A tyrosine sits amid exposed isoleucine, leucine and valine side chains on a helix near the C-terminus of the target, the bacterial transcriptional repressor NrdR. A 67-residue minibinder is modelled against this surface. Every structure and binding effect described here is computed, and none is measured.

Target sequence: MRCPFCSNDNDKVIDSRVSKDGKSTRRKRMCNVCDKRFSTVETVVVLSPLIVKKDGRRESFDRQKILNGIIKACEKRPVPYYGIEEMVQSVERWIDEINLKEIKSEDIGKFVLNKLKSLDAISYIRFASVYLSFKDINELYENVSELIRKQS

Starting binder: GPDDDSWEILRIYLDLIKKLKGTKDKKKKKAFKKEADKKIKKLAKSDIAKEVVKAMDKILKALVGLN

Co-folded model of the target and the binder:
Amino acid sequence: MRCPFCSNDNDKVIDSRVSKDGKSTRRKRMCNVCDKRFSTVETVVVLSPLIVKKDGRRESFDRQKILNGIIKACEKRPVPYYGIEEMVQSVERWIDEINLKEIKSEDIGKFVLNKLKSLDAISYIRFASVYLSFKDINELYENVSELIRKQS
Amino acid sequence: GPDDDSWEILRIYLDLIKKLKGTKDKKKKKAFKKEADKKIKKLAKSDIAKEVVKAMDKILKALVGLN
């Protein structure tokens, strides 16, 4: 890492100690250029983005809210629970992959819609009615038209 | 199949959206809506079909609010 004394990125670890709870590692480093020593602490970065609602409010990510919304859209539809659970897990993996501090609730809704489209068309429409903005109407038209063609 | 009425309702809504986008005449828009509603009423008998109508009406209202 960059040396705090000379700014060169050329150092070695000379000591490592894990905390008693196992959640952090303290390291002593020595700069190979200026021979000065410095300490670093390594911790697991917890990726828990804030969800930005349509009204601008921010709230913590809550998988149960996403799960409940999908369950409601799939009510009385031939969609097995394991498919719903896999979809929620896919949302969580996507959130982790994009690694942003803030995510729009609309973008989560669009991700779920894309998954529902291939799983159950009627559930897709019911979910879309909640999450669709006026900017998405042409996309909705195209997606529903495609689903109608495949039904034939 | 069990969803046939719901699929036909979706087709009616898509056709209506296309017609509404293709005209600015309020009288023609009202006529298109009335014709679509008449067809939908005959089809929307099951709980699932009624939920499809509810969902598509929300989408359609968002379109009307833009015009």
């Amino acid at each position: 890492m960059r040396c705090p004394f000379c700014s060169n990125d050329n150092d070695k670890v000379i000591d490592s100690r894990v905390s008693k709870d196992g959640k952090s590692t303290r390291r002593k480093r020595m700069c190979n250029v200026c021979d000065k020593r410095f300490s670093t602490v390594e911790t697991v970065v917890v990726l828990s983005p804030l969800i930005v609602k349509k009204d601008g409010r921010r709230e913590s990510f809550d998988r149960q809210k996403i799960l409940n919304g999908i369950i409601k859209a799939c009510e009385k539809r031939p969609v097995p629970y394991y498919g719903i659970e896999e979809m929620v897990q896919s949302v969580e993996r996507w959130i982790d992959e994009i690694n942003l501090k803030e995510i729009k609730s609309e973008d989560i809704g669009k991700f779920v819609l894309n998954k529902l489209k291939s799983l159950d068309a009627i559930s897709y429409i019911r979910f879309a009615s909640v999450y669709l903005s006026f900017k998405d109407i042409n996309e909705l038209y195209e997606n529903v038209s495609e689903l109608i063609r495949k039904q034939s | 199949g069990p969803d046939d009425d719901s699929w036909e309702i979706l087709r009616i809504y898509l056709d209506l959206i296309k017609k509404l986008k293709g005209t600015k005449d309020k009288k023609k828009k009202k006529a298109f809506k009335k014709e679509a509603d008449k067809k939908i009423k005959k089809l929307a008998k099951s709980d699932i079909a009624k939920e499809v109508v509810k969902a598509m009406d929300k989408i359609l209202k968002a379109l009307v609010g833009l015009n």

The tyrosine is the target's Tyr141. From binder helix 1, Leu14 rests against it, while Trp7, Leu10 and Arg11 gather around target Ile148. Binder helix 3 runs across target Ile122, Ile125, Ser129 and Leu140. Each candidate is compared with the incumbent, the best design so far, which is initially the starting binder.

## Candidate 1

With R11E and I48L, computed binding drops sharply. In the incumbent, Arg11 lies against target Ile148 and Ile48 against target Lys76. One substitution reverses a charge and the other moves a side-chain branch, but the candidate has no reliable placement on the target to show which matters. Neither is kept.

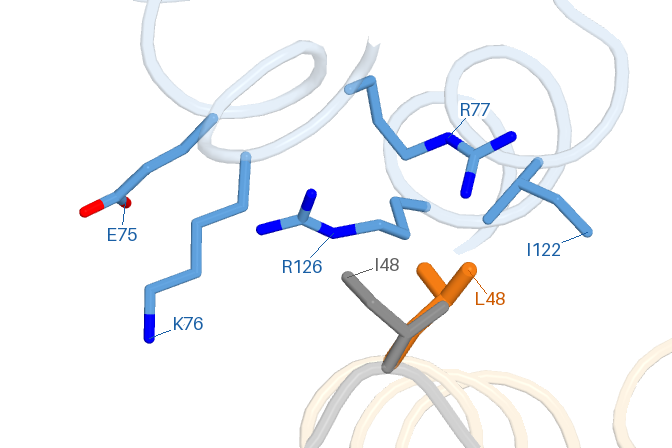
I48L laid onto the incumbent's pose near target Lys76, Arg77 and Ile122, with the old side chain gray, the new one orange and target residues blue. In every panel, a dashed line is a polar contact in that particular model; some don't hold up in repeat predictions, and the text doesn't count them.

## Candidate 2

W7S and L66V together are expected to hurt. The broad ring of Trp7 covers target Ala121, Leu147, Ile148 and Gln151, whereas serine only grazes Gln151. Binder position 66, in a loop, makes no lasting contact as either residue. Lost nonpolar coverage at position 7 is therefore the likelier cause, and the incumbent stays.

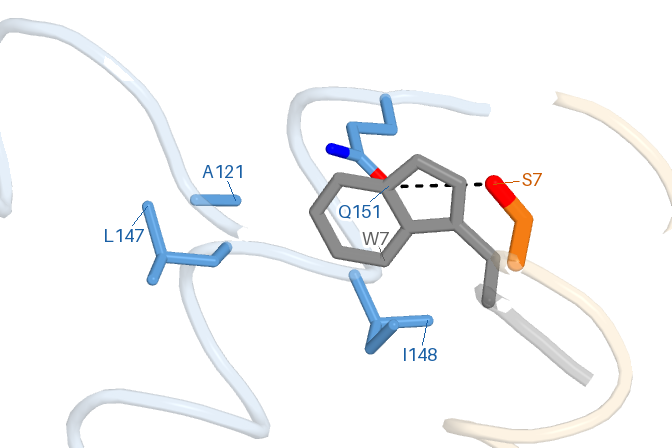
W7S beside target Ala121, Leu147, Ile148 and Gln151.

## Candidate 3

The modelled interface deteriorates with S6L and E51R. Ser6 originally brushes target Ile122, and Glu51 brushes target Arg126. Leucine may crowd the first spot, and arginine would bring like charges together at the second. Both ideas remain inferences because the candidate's position is uncertain, and the pair is dropped.

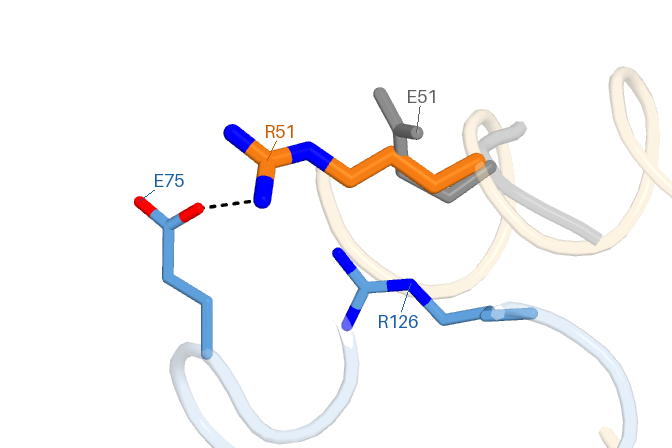
E51R near target Glu75 and Arg126.

## Candidate 4

Pairing W7L with L14Y lowers computed binding. Leu7 retains target Gln151 but gives up Ala121, Leu147 and Ile148. Tyr14 keeps the leucine's contacts with target Tyr141, Val144, Ser145 and Ile148, adding a backbone hydrogen bond with Tyr141. New packing also appears elsewhere, including binder Ala62 against target Phe134. Losing the ring at position 7 may outweigh these gains; neither substitution is adopted.

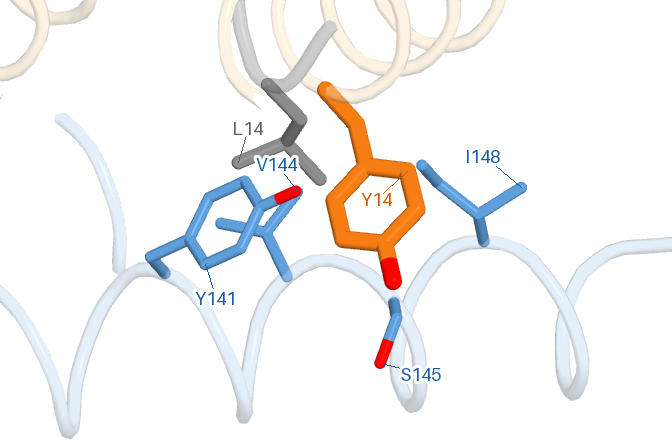
L14Y among target Tyr141, Val144, Ser145 and Ile148.

## Candidate 5

R11L with I59Y is expected to hurt badly. Before the change, Arg11 meets target Ile148, and Ile59 fits against target Ser129 and Leu140. A rigid tyrosine ring may be too bulky at position 59, though no dependable arrangement of the complex emerges to confirm it. The incumbent stands.

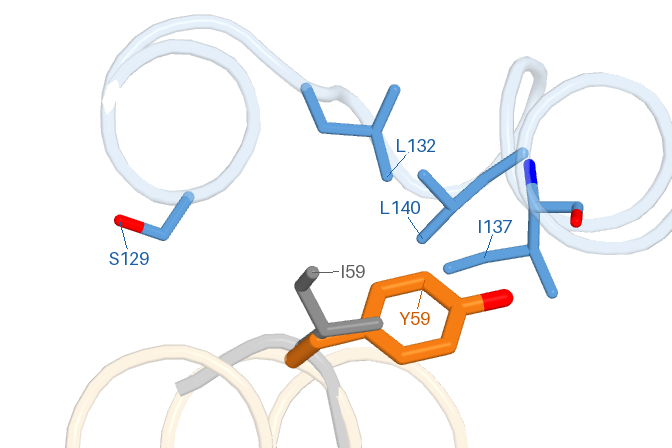
I59Y overlaid on the incumbent's pose, with target Ser129, Leu132, Ile137 and Leu140.

## Candidate 6

Computed binding goes down with S6G and L66Q, and both are discarded. Ser6 has only a glancing contact with target Ile122, Leu66 has no steady partner, and the candidate cannot be placed with confidence, so contacts explain little. Glycine's flexibility might weaken binder helix 1.

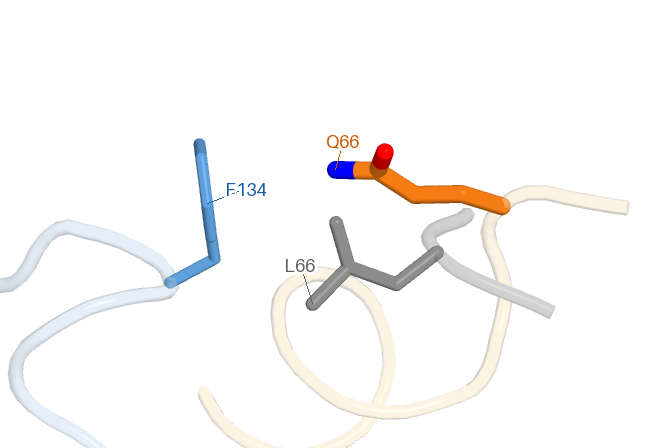
L66Q superimposed on the incumbent's pose near target Phe134.

## Candidate 7

L10N alone makes the modelled interface deteriorate severely. Leu10 bridges target Ile125 and Ile148, which lie on different helices, and with asparagine the binder has no well-defined position. The likely reason is that a polar amide gives up water to enter this greasy patch and finds no hydrogen-bond partner in return. Leu10 stays.

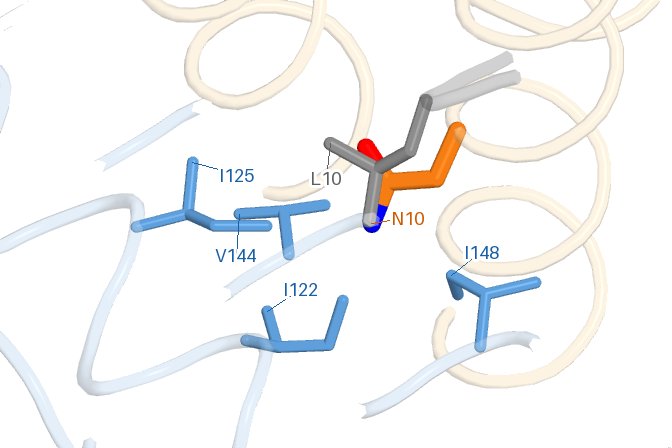
L10N with target Ile122, Ile125, Val144 and Ile148.

## Candidate 8

V52Q and L66P reduce computed binding. Val52 makes a nonpolar contact with target Ile122, which a longer, polar glutamine may suit less well. Proline could also constrain the binder's loop, although Leu66 has no stable target contact to lose. The predicted complex is too uncertain to separate these effects, and neither substitution is retained.

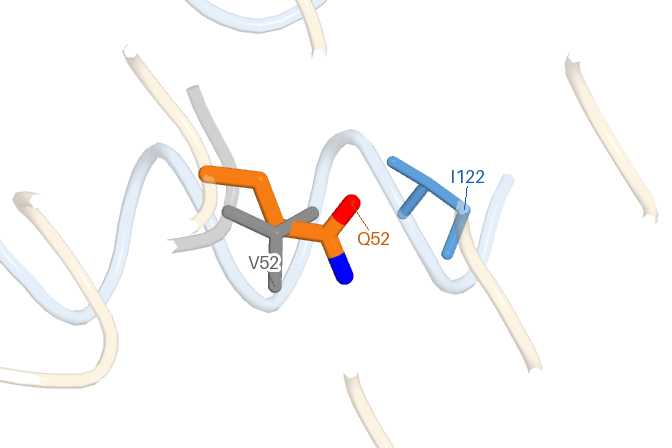
V52Q next to target Ile122.

## Candidate 9

A large fall in computed binding follows K21L and E51I. Leucine cannot reproduce the hydrogen bond from Lys21 to target Asn138, and isoleucine removes a negative charge near target Arg126. These edge positions may need polar side chains, but the candidate yields no trustworthy geometry to check. It is set aside.

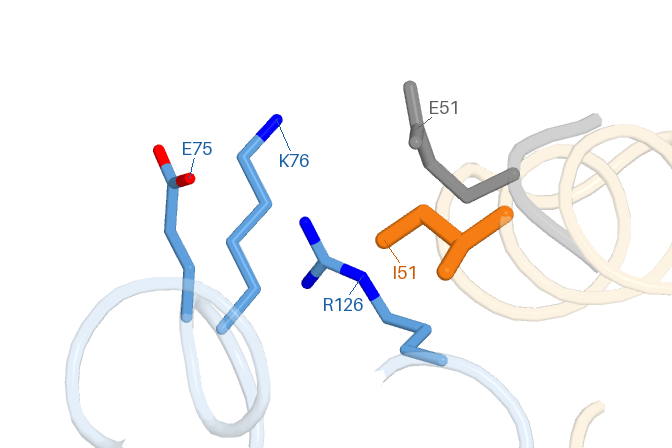
E51I near target Glu75, Lys76 and Arg126.

## Candidate 10

Under R11M and L14F, the modelled interface deteriorates greatly. Leu14 normally nestles among target Tyr141, Val144, Ser145 and Ile148, with Arg11 also against Ile148. The candidate's placement is unresolved. Ring size alone is a doubtful explanation, since tyrosine fits at position 14 in candidate 4, and the loss of a polar residue at position 11 may contribute. The incumbent is unchanged.

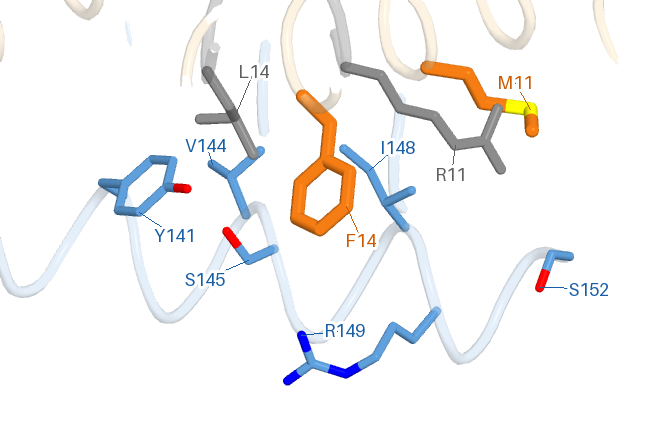
L14F and R11M along target Tyr141, Val144, Ser145, Ile148 and Arg149.

## Candidate 11

I59M raises computed binding. Isoleucine touches target Ser129 and Leu140; methionine leaves Ser129, keeps Leu140 and reaches Ile137 and Tyr141. Its longer, flexible chain plausibly adapts to this hydrophobic cluster. Elsewhere, binder Ala62 gains target Phe134 while binder Val52 loses target Ile122. This candidate becomes the incumbent.

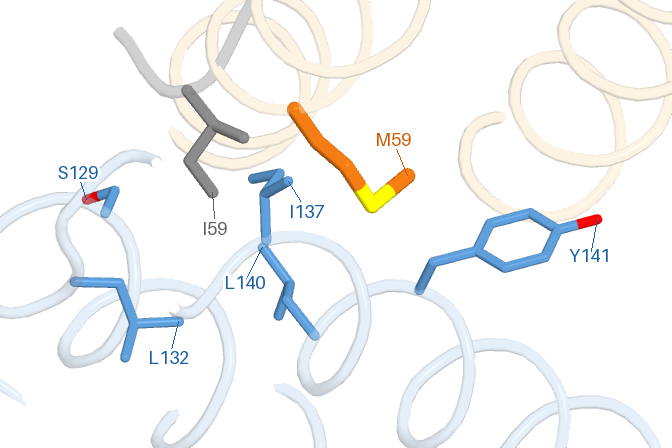
I59M among target Ser129, Leu132, Ile137, Leu140 and Tyr141.

## Candidate 12

W7Y and K58R together are expected to help, and both carry forward. Tyr7 gives up target Leu147 and Ile148 but holds Ala121 and Gln151, forming a hydrogen bond with the latter. Arg58 preserves the hydrogen bond that Lys58 makes to the backbone of target Ser129 and also lies against that residue.

Binder Ile17 picks up target Ile137 and Leu140, while the losses include a salt bridge between binder Glu51 and target Arg126. The gain cannot be assigned to either substitution alone.

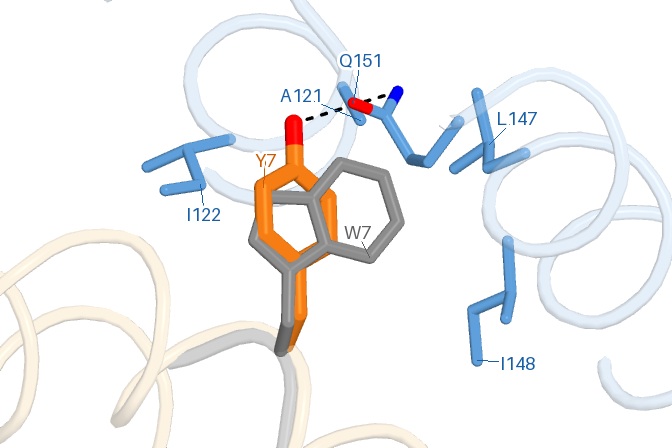
W7Y beside target Ala121, Leu147, Ile148 and Gln151.

## Candidate 13

With Y7W and L20V, computed binding declines. Tryptophan recovers target Leu147 and Ile148 at the cost of the Gln151 hydrogen bond. The shorter Val20 no longer reaches target Ile137, and binder Ile17 and Lys21 lose that residue too. Looser packing around Ile137 may contribute as much as the ring exchange. Tyr7 and Leu20 remain.

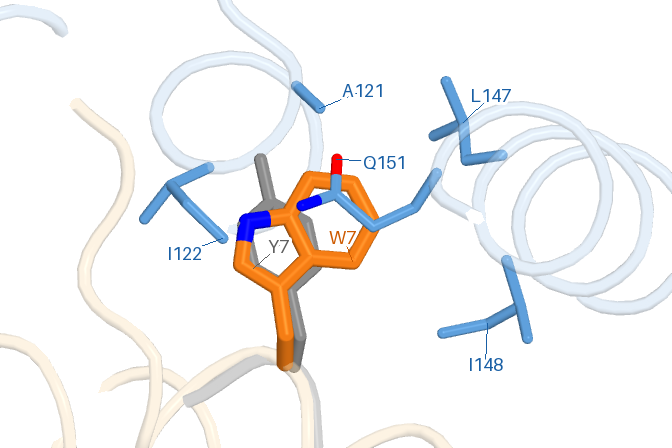
Y7W facing target Ala121, Leu147, Ile148 and Gln151.

## Candidate 14

The modelled interface improves with I17L and M59I, making this the incumbent. Leu17 keeps target Ile137, Leu140 and Tyr141. Ile59 keeps target Ala128, Ser129, Phe134 and Leu140, the neighbors methionine has by this stage. Binder Tyr7 loses its hydrogen bond, and binder Met56 loses target Val144, so the contacts do not explain the gain. Because methionine beats isoleucine in candidate 11, either Leu17 supplies the benefit or the preference at position 59 depends on its surroundings.

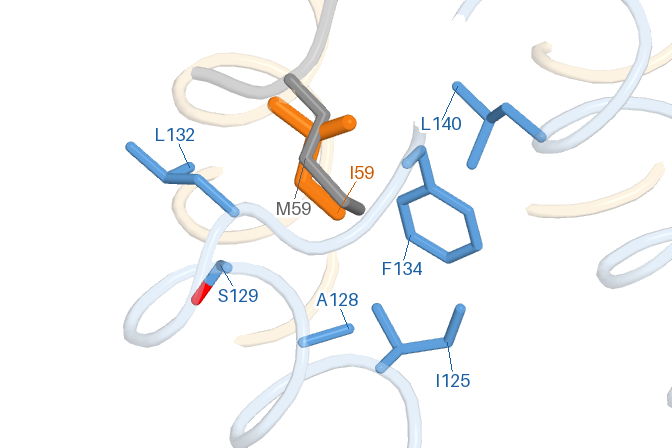
M59I surrounded by target Ala128, Ser129, Phe134 and Leu140.

## Candidate 15

I59F plus V64A sends computed binding steeply down. Phe59 meets the same target residues as isoleucine, while Ala64 loses the valine's contact with target Ile137. Farther away, binder Asp3 and Ile48 part from target Ile122, and Ile48 picks up target Lys76. The ring may shift helix 3 as alanine uncovers a nonpolar spot. Both substitutions are rejected.

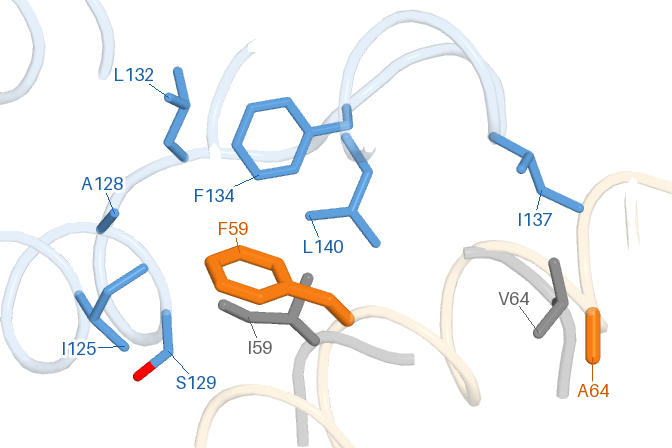
I59F and V64A with target Ala128, Ser129, Phe134, Ile137 and Leu140.

## Candidate 16

R11Q leaves computed binding essentially unchanged. Arginine rests on target Ile148, whereas glutamine only skims it, suggesting that neither close packing nor positive charge is essential here. The earlier losses with glutamate, leucine and methionine could reflect those particular side chains or their companion substitutions. The incumbent keeps Arg11.

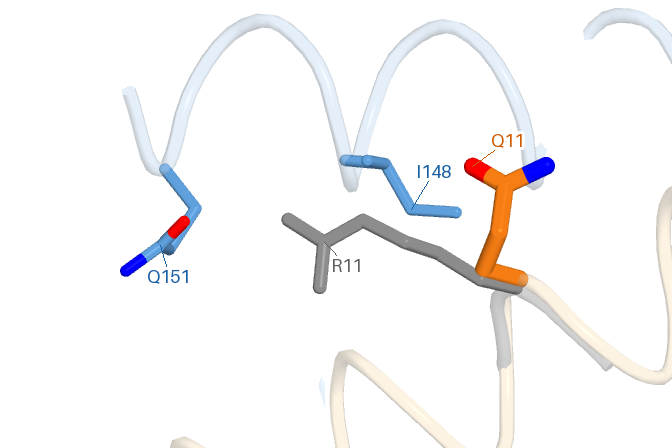
R11Q near target Ile148 and Gln151.

## Candidate 17

L20S is expected to hurt severely. Leu20 makes only marginal contact with target Ile137, yet with serine the binder has no convincing placement. So small a contact hardly explains the loss. Leucine may instead support helix 1 or the binder's own core, which would also fit the decline when valine is present in candidate 13. Leu20 is retained.

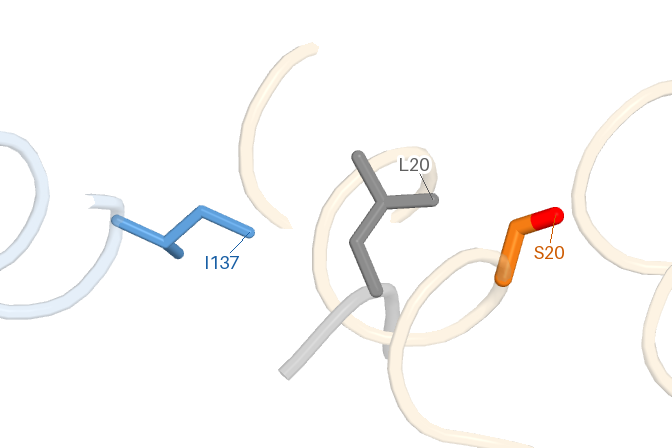
L20S laid onto the incumbent's pose beside target Ile137.

## The resulting design

Candidate 14 is the best overall, with computed binding far above that of the start. It carries W7Y, I17L and K58R, with position 59 back at its original isoleucine.

Final binder: GPDDDSYEILRIYLDLLKKLKGTKDKKKKKAFKKEADKKIKKLAKSDIAKEVVKAMDRILKALVGLN

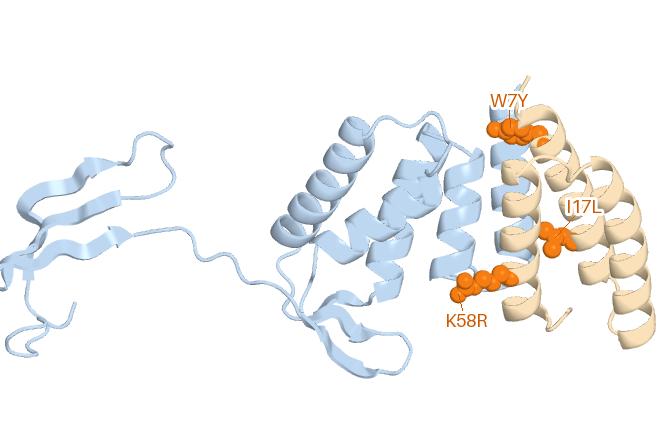
The final complex, with the target pale blue, the binder pale orange and side chains that differ from the start as orange spheres.

## What the target wants

The predictions favor a continuous nonpolar face across binder helices 1 and 3. Leucines at positions 10, 14 and 17 cover the target helix from Ile137 past Tyr141 to Ile148, with the most direct evidence for Leu10. Position 7 does best with an aromatic ring against target Ala121, Ile148 and Gln151. On helix 3, Ile48, Val52, Ala55 and Met56 cover target Ile122 and Ile125. Position 59 favors isoleucine or methionine beside target Leu140, and Leu63 and Val64 extend the face to target Phe134 and Ile137.

Polar side chains border the favored interface. Binder Asp3 forms a salt bridge with target Arg77, while Lys21 and Arg58 hydrogen-bond to target Asn138 and the Ser129 backbone, respectively. Binder position 11 accepts arginine or glutamine.

The predictions argue most clearly against small polar replacements for Leu10 or Leu20, even though the latter has little target contact. With less certainty, because the substitutions come in pairs, they also disfavor removing the ring at position 7, adding one at 14 or 59, shrinking Val64, and making positions 21 and 51 hydrophobic.